Q: What surface of the target does the binder cover?

A: The target is a BolA family transcriptional regulator from Pseudomonadota. The binder, an antibody Fv, covers part of its beta sheet and the neighbouring helices and loops. All structures and outcomes here are computed, so the verdicts reflect predictions and not measured affinities.

Q: These are the starting sequences.

Target: MQLDLITQIKTKLESCFNYSEVKVSGDGRHFQAVIVSDDFLNKNRIARHKMVYEALGKSMESEIHALSIKTYTVSEWTNIE

Antibody: VH: QVQLVQSGAEVKKPGSSVKVSCKASGGSISDHPVSWVRQAPGQGLEWMGWILAMDGKTNYAQKFQGRVIITADESSNTAYMELNSLKSEDTAVYYCAKRGKRSPGSSSSSGNNGEEIWGQGTMVTVSS VL: DIVLTQTPLSLPVSLGDQASISCRSSQSLQNFFDYNYLHWYLQKPGQSPKLLIYKASNLASGVPDRFSGSGSGTDFTLKISRVEAEDLGVYFCSQGGLMRPWTFGAGTKLELK

How are residues named?

A: Numbering is sequential along each chain. Antibody residues are marked heavy or light; all others are the target's. The baseline is the best design so far.

Q: What does heavy S30N with light F32L/Y37R do?

A: Heavy S30 has no stable contact. In CDR-L1, light F32 lies against K23, V34 and W77, and light Y37 hydrogen-bonds to E21. The variant is predicted to bind far more weakly, with no reliable placement on the target. Losing either ring may matter, but the substitutions are not tested separately.

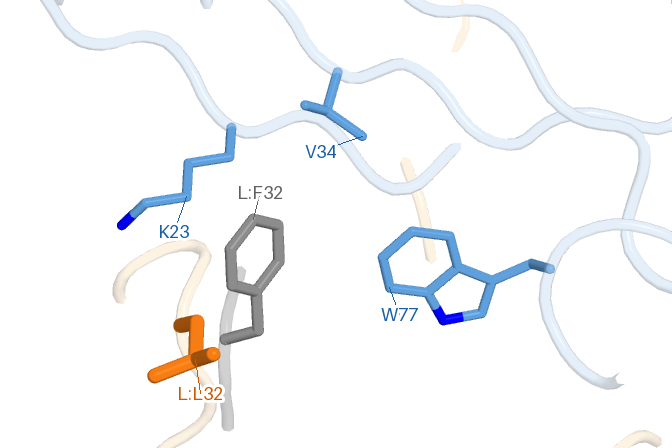
Light F32L is overlaid on the baseline pose near K23, V34 and W77, with the old side chain gray, the new one orange and target residues blue. The close-ups each come from a single predicted structure, whose polar contacts are dashed; the text goes by what most predictions agree on, which may be fewer bonds.

Q: And heavy D55E/G111S with light F32Y?

A: Heavy D55 hydrogen-bonds to S75, heavy G111 has no regular partner, and light F32 is as before. Predicted affinity rises, and this becomes the baseline. Heavy E55 rests on L41, while heavy S111 in CDR-H3 hydrogen-bonds to the backbone of E14, F17 and Y19. Light Y32 keeps a ring against K23 and W77. The serine's new bonds may help, though the credit cannot be divided.

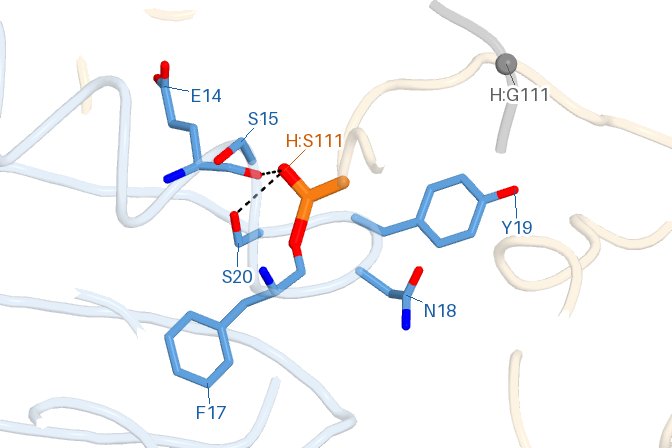
Heavy G111S is shown near E14, F17, N18 and Y19, with the old binder overlaid on the new pose.

Q: What about heavy S111G with light F33P/Y35P?

A: Heavy S111 makes those backbone bonds. Light F33 spreads over E21, V22, K23, V34, V36 and W77, and light Y35 hydrogen-bonds to K10, E14 and the V22 backbone. The variant ranks far lower and has no dependable pose. Prolines remove the rings and restrict the backbone, which probably disrupts CDR-L1.

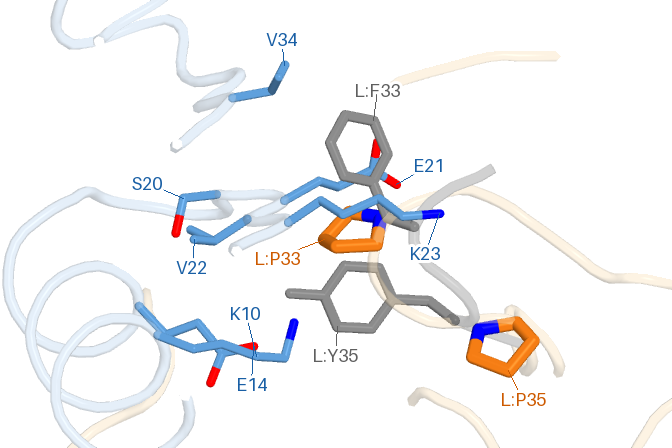
Light F33P/Y35P is overlaid on the baseline pose near E14, E21, V22 and K23.

Q: How does heavy R99G with light Y32Q/Y35A fare?

A: Heavy R99 leans on Y19, light Y32 on K23 and W77, and light Y35 on E21. Predicted affinity falls sharply, and the binding mode becomes uncertain. Each replacement is smaller, so lost packing is a plausible cause.

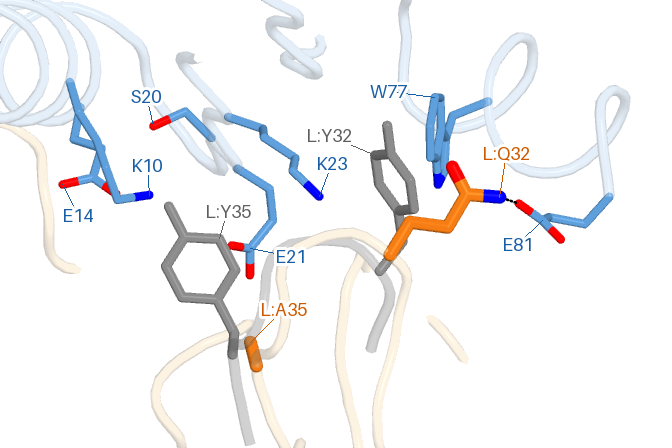
Light Y32Q/Y35A is shown near E21, K23 and W77.

Q: Suppose we take heavy E55R with light F33L/Y35I?

A: Heavy E55 touches L41, and light F33 and Y35 cover the strand around E21. This is far inferior by the score, with no trustworthy pose. Greasy branched side chains may be poor stand-ins for flat rings, although the charge reversal at heavy 55 could also contribute.

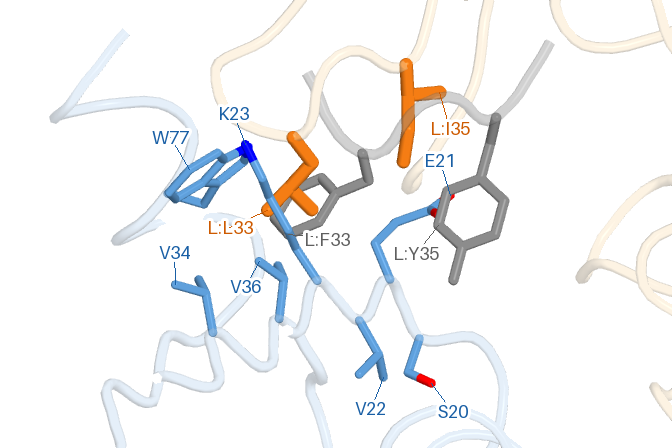
Light F33L/Y35I is shown near E21, K23, V36 and W77.

Q: What happens with heavy M54N/K57S and light Y32Q?

A: In CDR-H2, heavy M54 contacts L41 and heavy K57 hydrogen-bonds to S75; light Y32 sits on K23 and W77. The combination is predicted to be very harmful, and no clear pose emerges. Shorter polar side chains may fail to cover either patch.

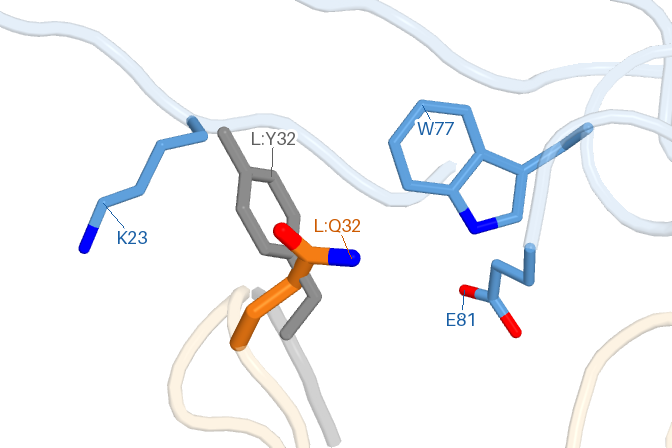
Light Y32Q is shown near K23, W77 and E81.

Q: And heavy N112S with light G97Y/M99A?

A: Heavy N112 grazes E14, Y19 and S20. In CDR-L3, light G97 has no stable contact, and light M99 rests on V74 and S75. This variant is predicted to bind more tightly and becomes the baseline. Light Y97 hydrogen-bonds to W77 and E81, light A99 only skims V74 and T78, and heavy S112 has no lasting partner. Heavy L52 now meets V74, while heavy S111 loses its bonds to E14 and Y19. The tyrosine's added reach is a possible reason for the gain.

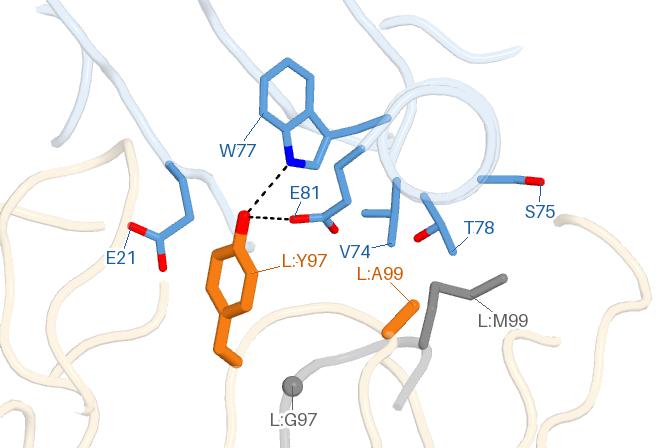
Light G97Y/M99A is shown near V74, W77, T78 and E81.

Q: What does heavy L52F/K101Y/S112R do?

A: Heavy L52 touches V74, heavy K101 brushes N18, and heavy S112 is free. The variant ranks lower. Heavy F52 meets D38 and L41, heavy Y101 hydrogen-bonds to D39, and heavy R112 lies on Y19. These additions may not repay the contacts heavy E55 loses with D38 and the S75 backbone.

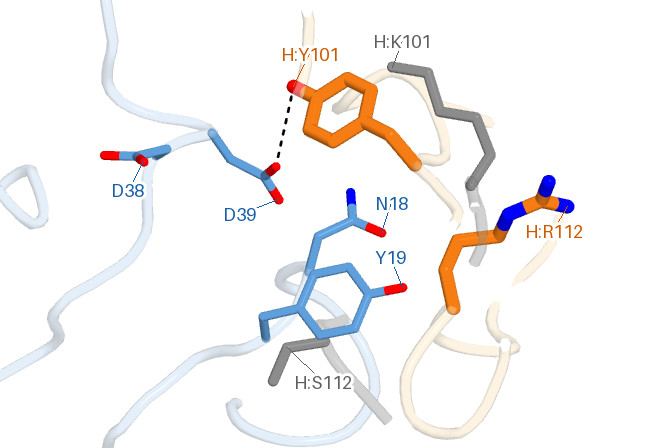
Heavy K101Y/S112R is shown near N18, Y19 and D39, with the old binder overlaid on the new pose.

Q: How about heavy M54I/P104R with light A99G?

A: Heavy M54 contacts L41, heavy P104 has no regular partner, and light A99 skims V74 and T78. Predicted affinity falls. None of the new residues holds a contact, and the binder shifts, drawing heavy H32 and P33 off Y19 and heavy L52 off V74. That lost packing may account for the decline.

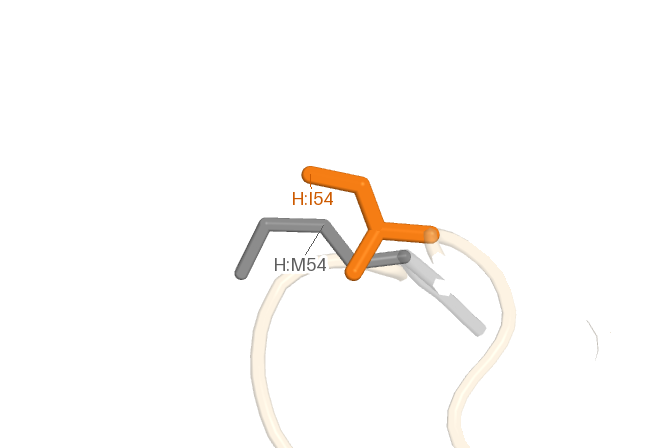
Heavy M54I is shown with the old binder overlaid on the new pose and no target residue close enough to draw.

Q: And heavy M54L/N113Y with light Q30L?

A: Heavy M54 is on L41, while heavy N113 and light Q30 have no stable contacts. The variant is superior by the score and becomes the baseline. Heavy Y113 hydrogen-bonds to E21, as does light Y35, which leaves K10 and E14. Heavy L54 only grazes D38 and L41, and light L30 stays free. Tyrosine hydroxyls suit a carboxylate, so the bonds to E21 may be responsible, though no substitution is isolated.

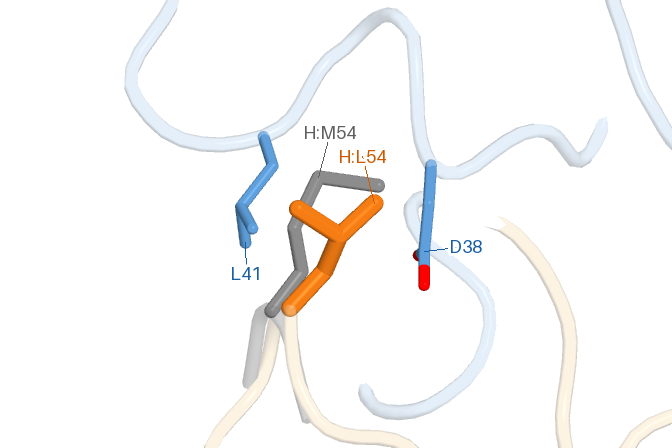
Heavy M54L is shown near D38 and L41.

Q: What comes of heavy S112F with light F33R/Y35K?

A: Heavy S112 now touches Y19, light F33 covers the sheet and W77, and light Y35 bonds to E21. The variant is predicted to bind much more weakly and finds no convincing pose. Positive charges might seem to suit E21, but the patch also holds valines and K23, and probably prefers rings.

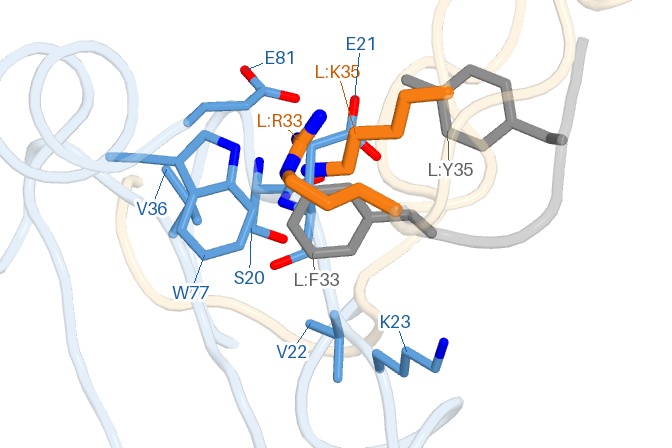
Light F33R/Y35K is overlaid on the baseline pose near E21, K23, V36 and W77.

Q: What about heavy L52K/K101Q with light F33H?

A: Heavy L52 lies on V74, heavy K101 is free, and light F33 fills its usual site. The variant ranks far lower, with its placement unresolved. Histidine keeps a ring but is smaller and more polar, and lysine is a poor partner for valine; either could be costly.

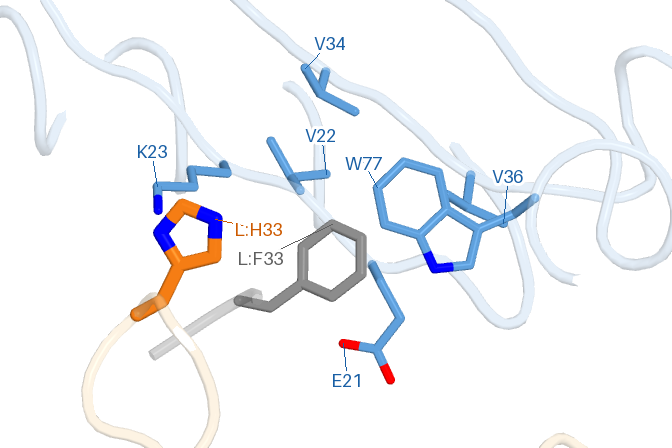
Light F33H is overlaid on the baseline pose near E21, K23, V36 and W77.

Q: And heavy K57Y/S109T with light Y32E?

A: Heavy K57 touches S75, heavy S109 touches E14, and light Y32 covers K23, V34 and W77. Predicted affinity falls steeply. Heavy Y57 stays on S75, and heavy T109 just reaches S15. Light E32 hydrogen-bonds to W77 but no longer packs against K23 or V34, and it sits close to E81, which light Y97 stops bonding to. Lost packing and repulsion between the acids are likely contributors.

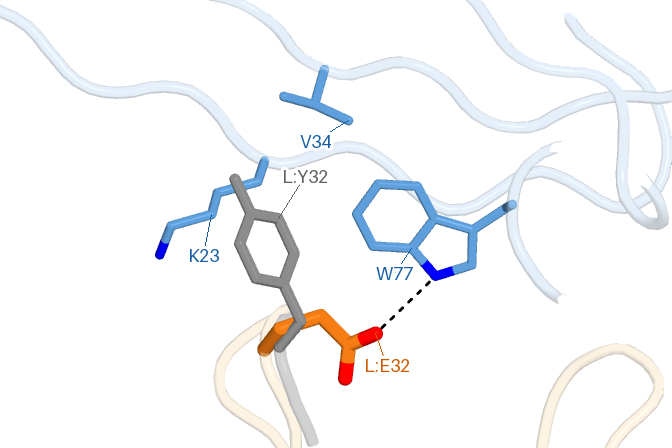
Light Y32E is shown near K23, V34 and W77.

Q: How does heavy L54W/G105N/S106Q do?

A: Heavy L54 grazes D38 and L41, heavy G105 brushes S15, and heavy S106 is free. The set is predicted to be harmful. Heavy W54 lies against L41 and hydrogen-bonds to D38, while the other replacements hold no contact. Heavy E55 and K57 lose their packing on S75, and heavy S109 leaves E14, so the bulky ring may displace its neighbours.

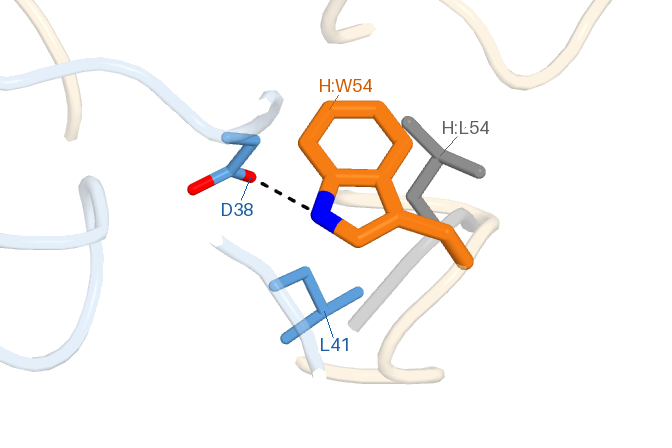
Heavy L54W is shown near D38 and L41.

Q: What about heavy H32R/R102N with light F33G?

A: Heavy H32 rests on Y19, heavy R102 brushes N18, and light F33 spans the sheet. The variant is far inferior by the score and lacks a credible pose. Glycine removes the whole side chain from a broad contact, probably a major loss.

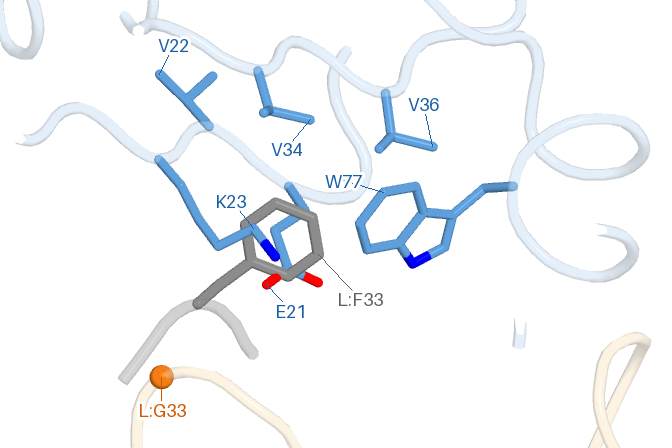
Light F33G is shown near E21, K23, V36 and W77.

Q: Which design is best overall?

A: The one carrying heavy M54L/D55E/G111S/N112S/N113Y and light Q30L/F32Y/G97Y/M99A. It is predicted to bind far more tightly than the start, with a confidently modelled interface.

Its sequence is: VH: QVQLVQSGAEVKKPGSSVKVSCKASGGSISDHPVSWVRQAPGQGLEWMGWILALEGKTNYAQKFQGRVIITADESSNTAYMELNSLKSEDTAVYYCAKRGKRSPGSSSSSSSYGEEIWGQGTMVTVSS VL: DIVLTQTPLSLPVSLGDQASISCRSSQSLLNYFDYNYLHWYLQKPGQSPKLLIYKASNLASGVPDRFSGSGSGTDFTLKISRVEAEDLGVYFCSQGYLARPWTFGAGTKLELK

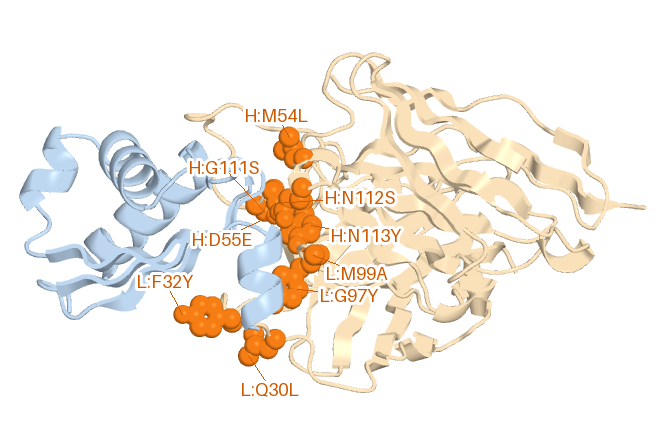
The whole final complex is shown with the target pale blue, the binder pale orange and side chains that differ from the start as orange spheres.

Q: What does this target want from a binder?

A: The predictions favor aromatic CDR-L1 residues over the sheet and W77: phenylalanine or tyrosine at light 32, phenylalanine at light 33 and tyrosine at light 35. Light D34 pairs with K23, and light L98 adds hydrophobic packing on V36, V74 and W77. The target's acids take hydrogen bonds and salt bridges, E21 from light Y35 and heavy Y113, and E81 from light Y97 and R100. Heavy H32, R99 and S112 pack around Y19, heavy L52 covers V74, and heavy E55 and K57 meet S75.

Every variant that gives up one of those CDR-L1 aromatics for a smaller, aliphatic or charged residue ranks far lower, though always alongside other substitutions. The predictions also argue against an acid at light 32, beside E81, and more tentatively against bulkier residues at heavy 52, 54 and 112, where new contacts come with losses elsewhere.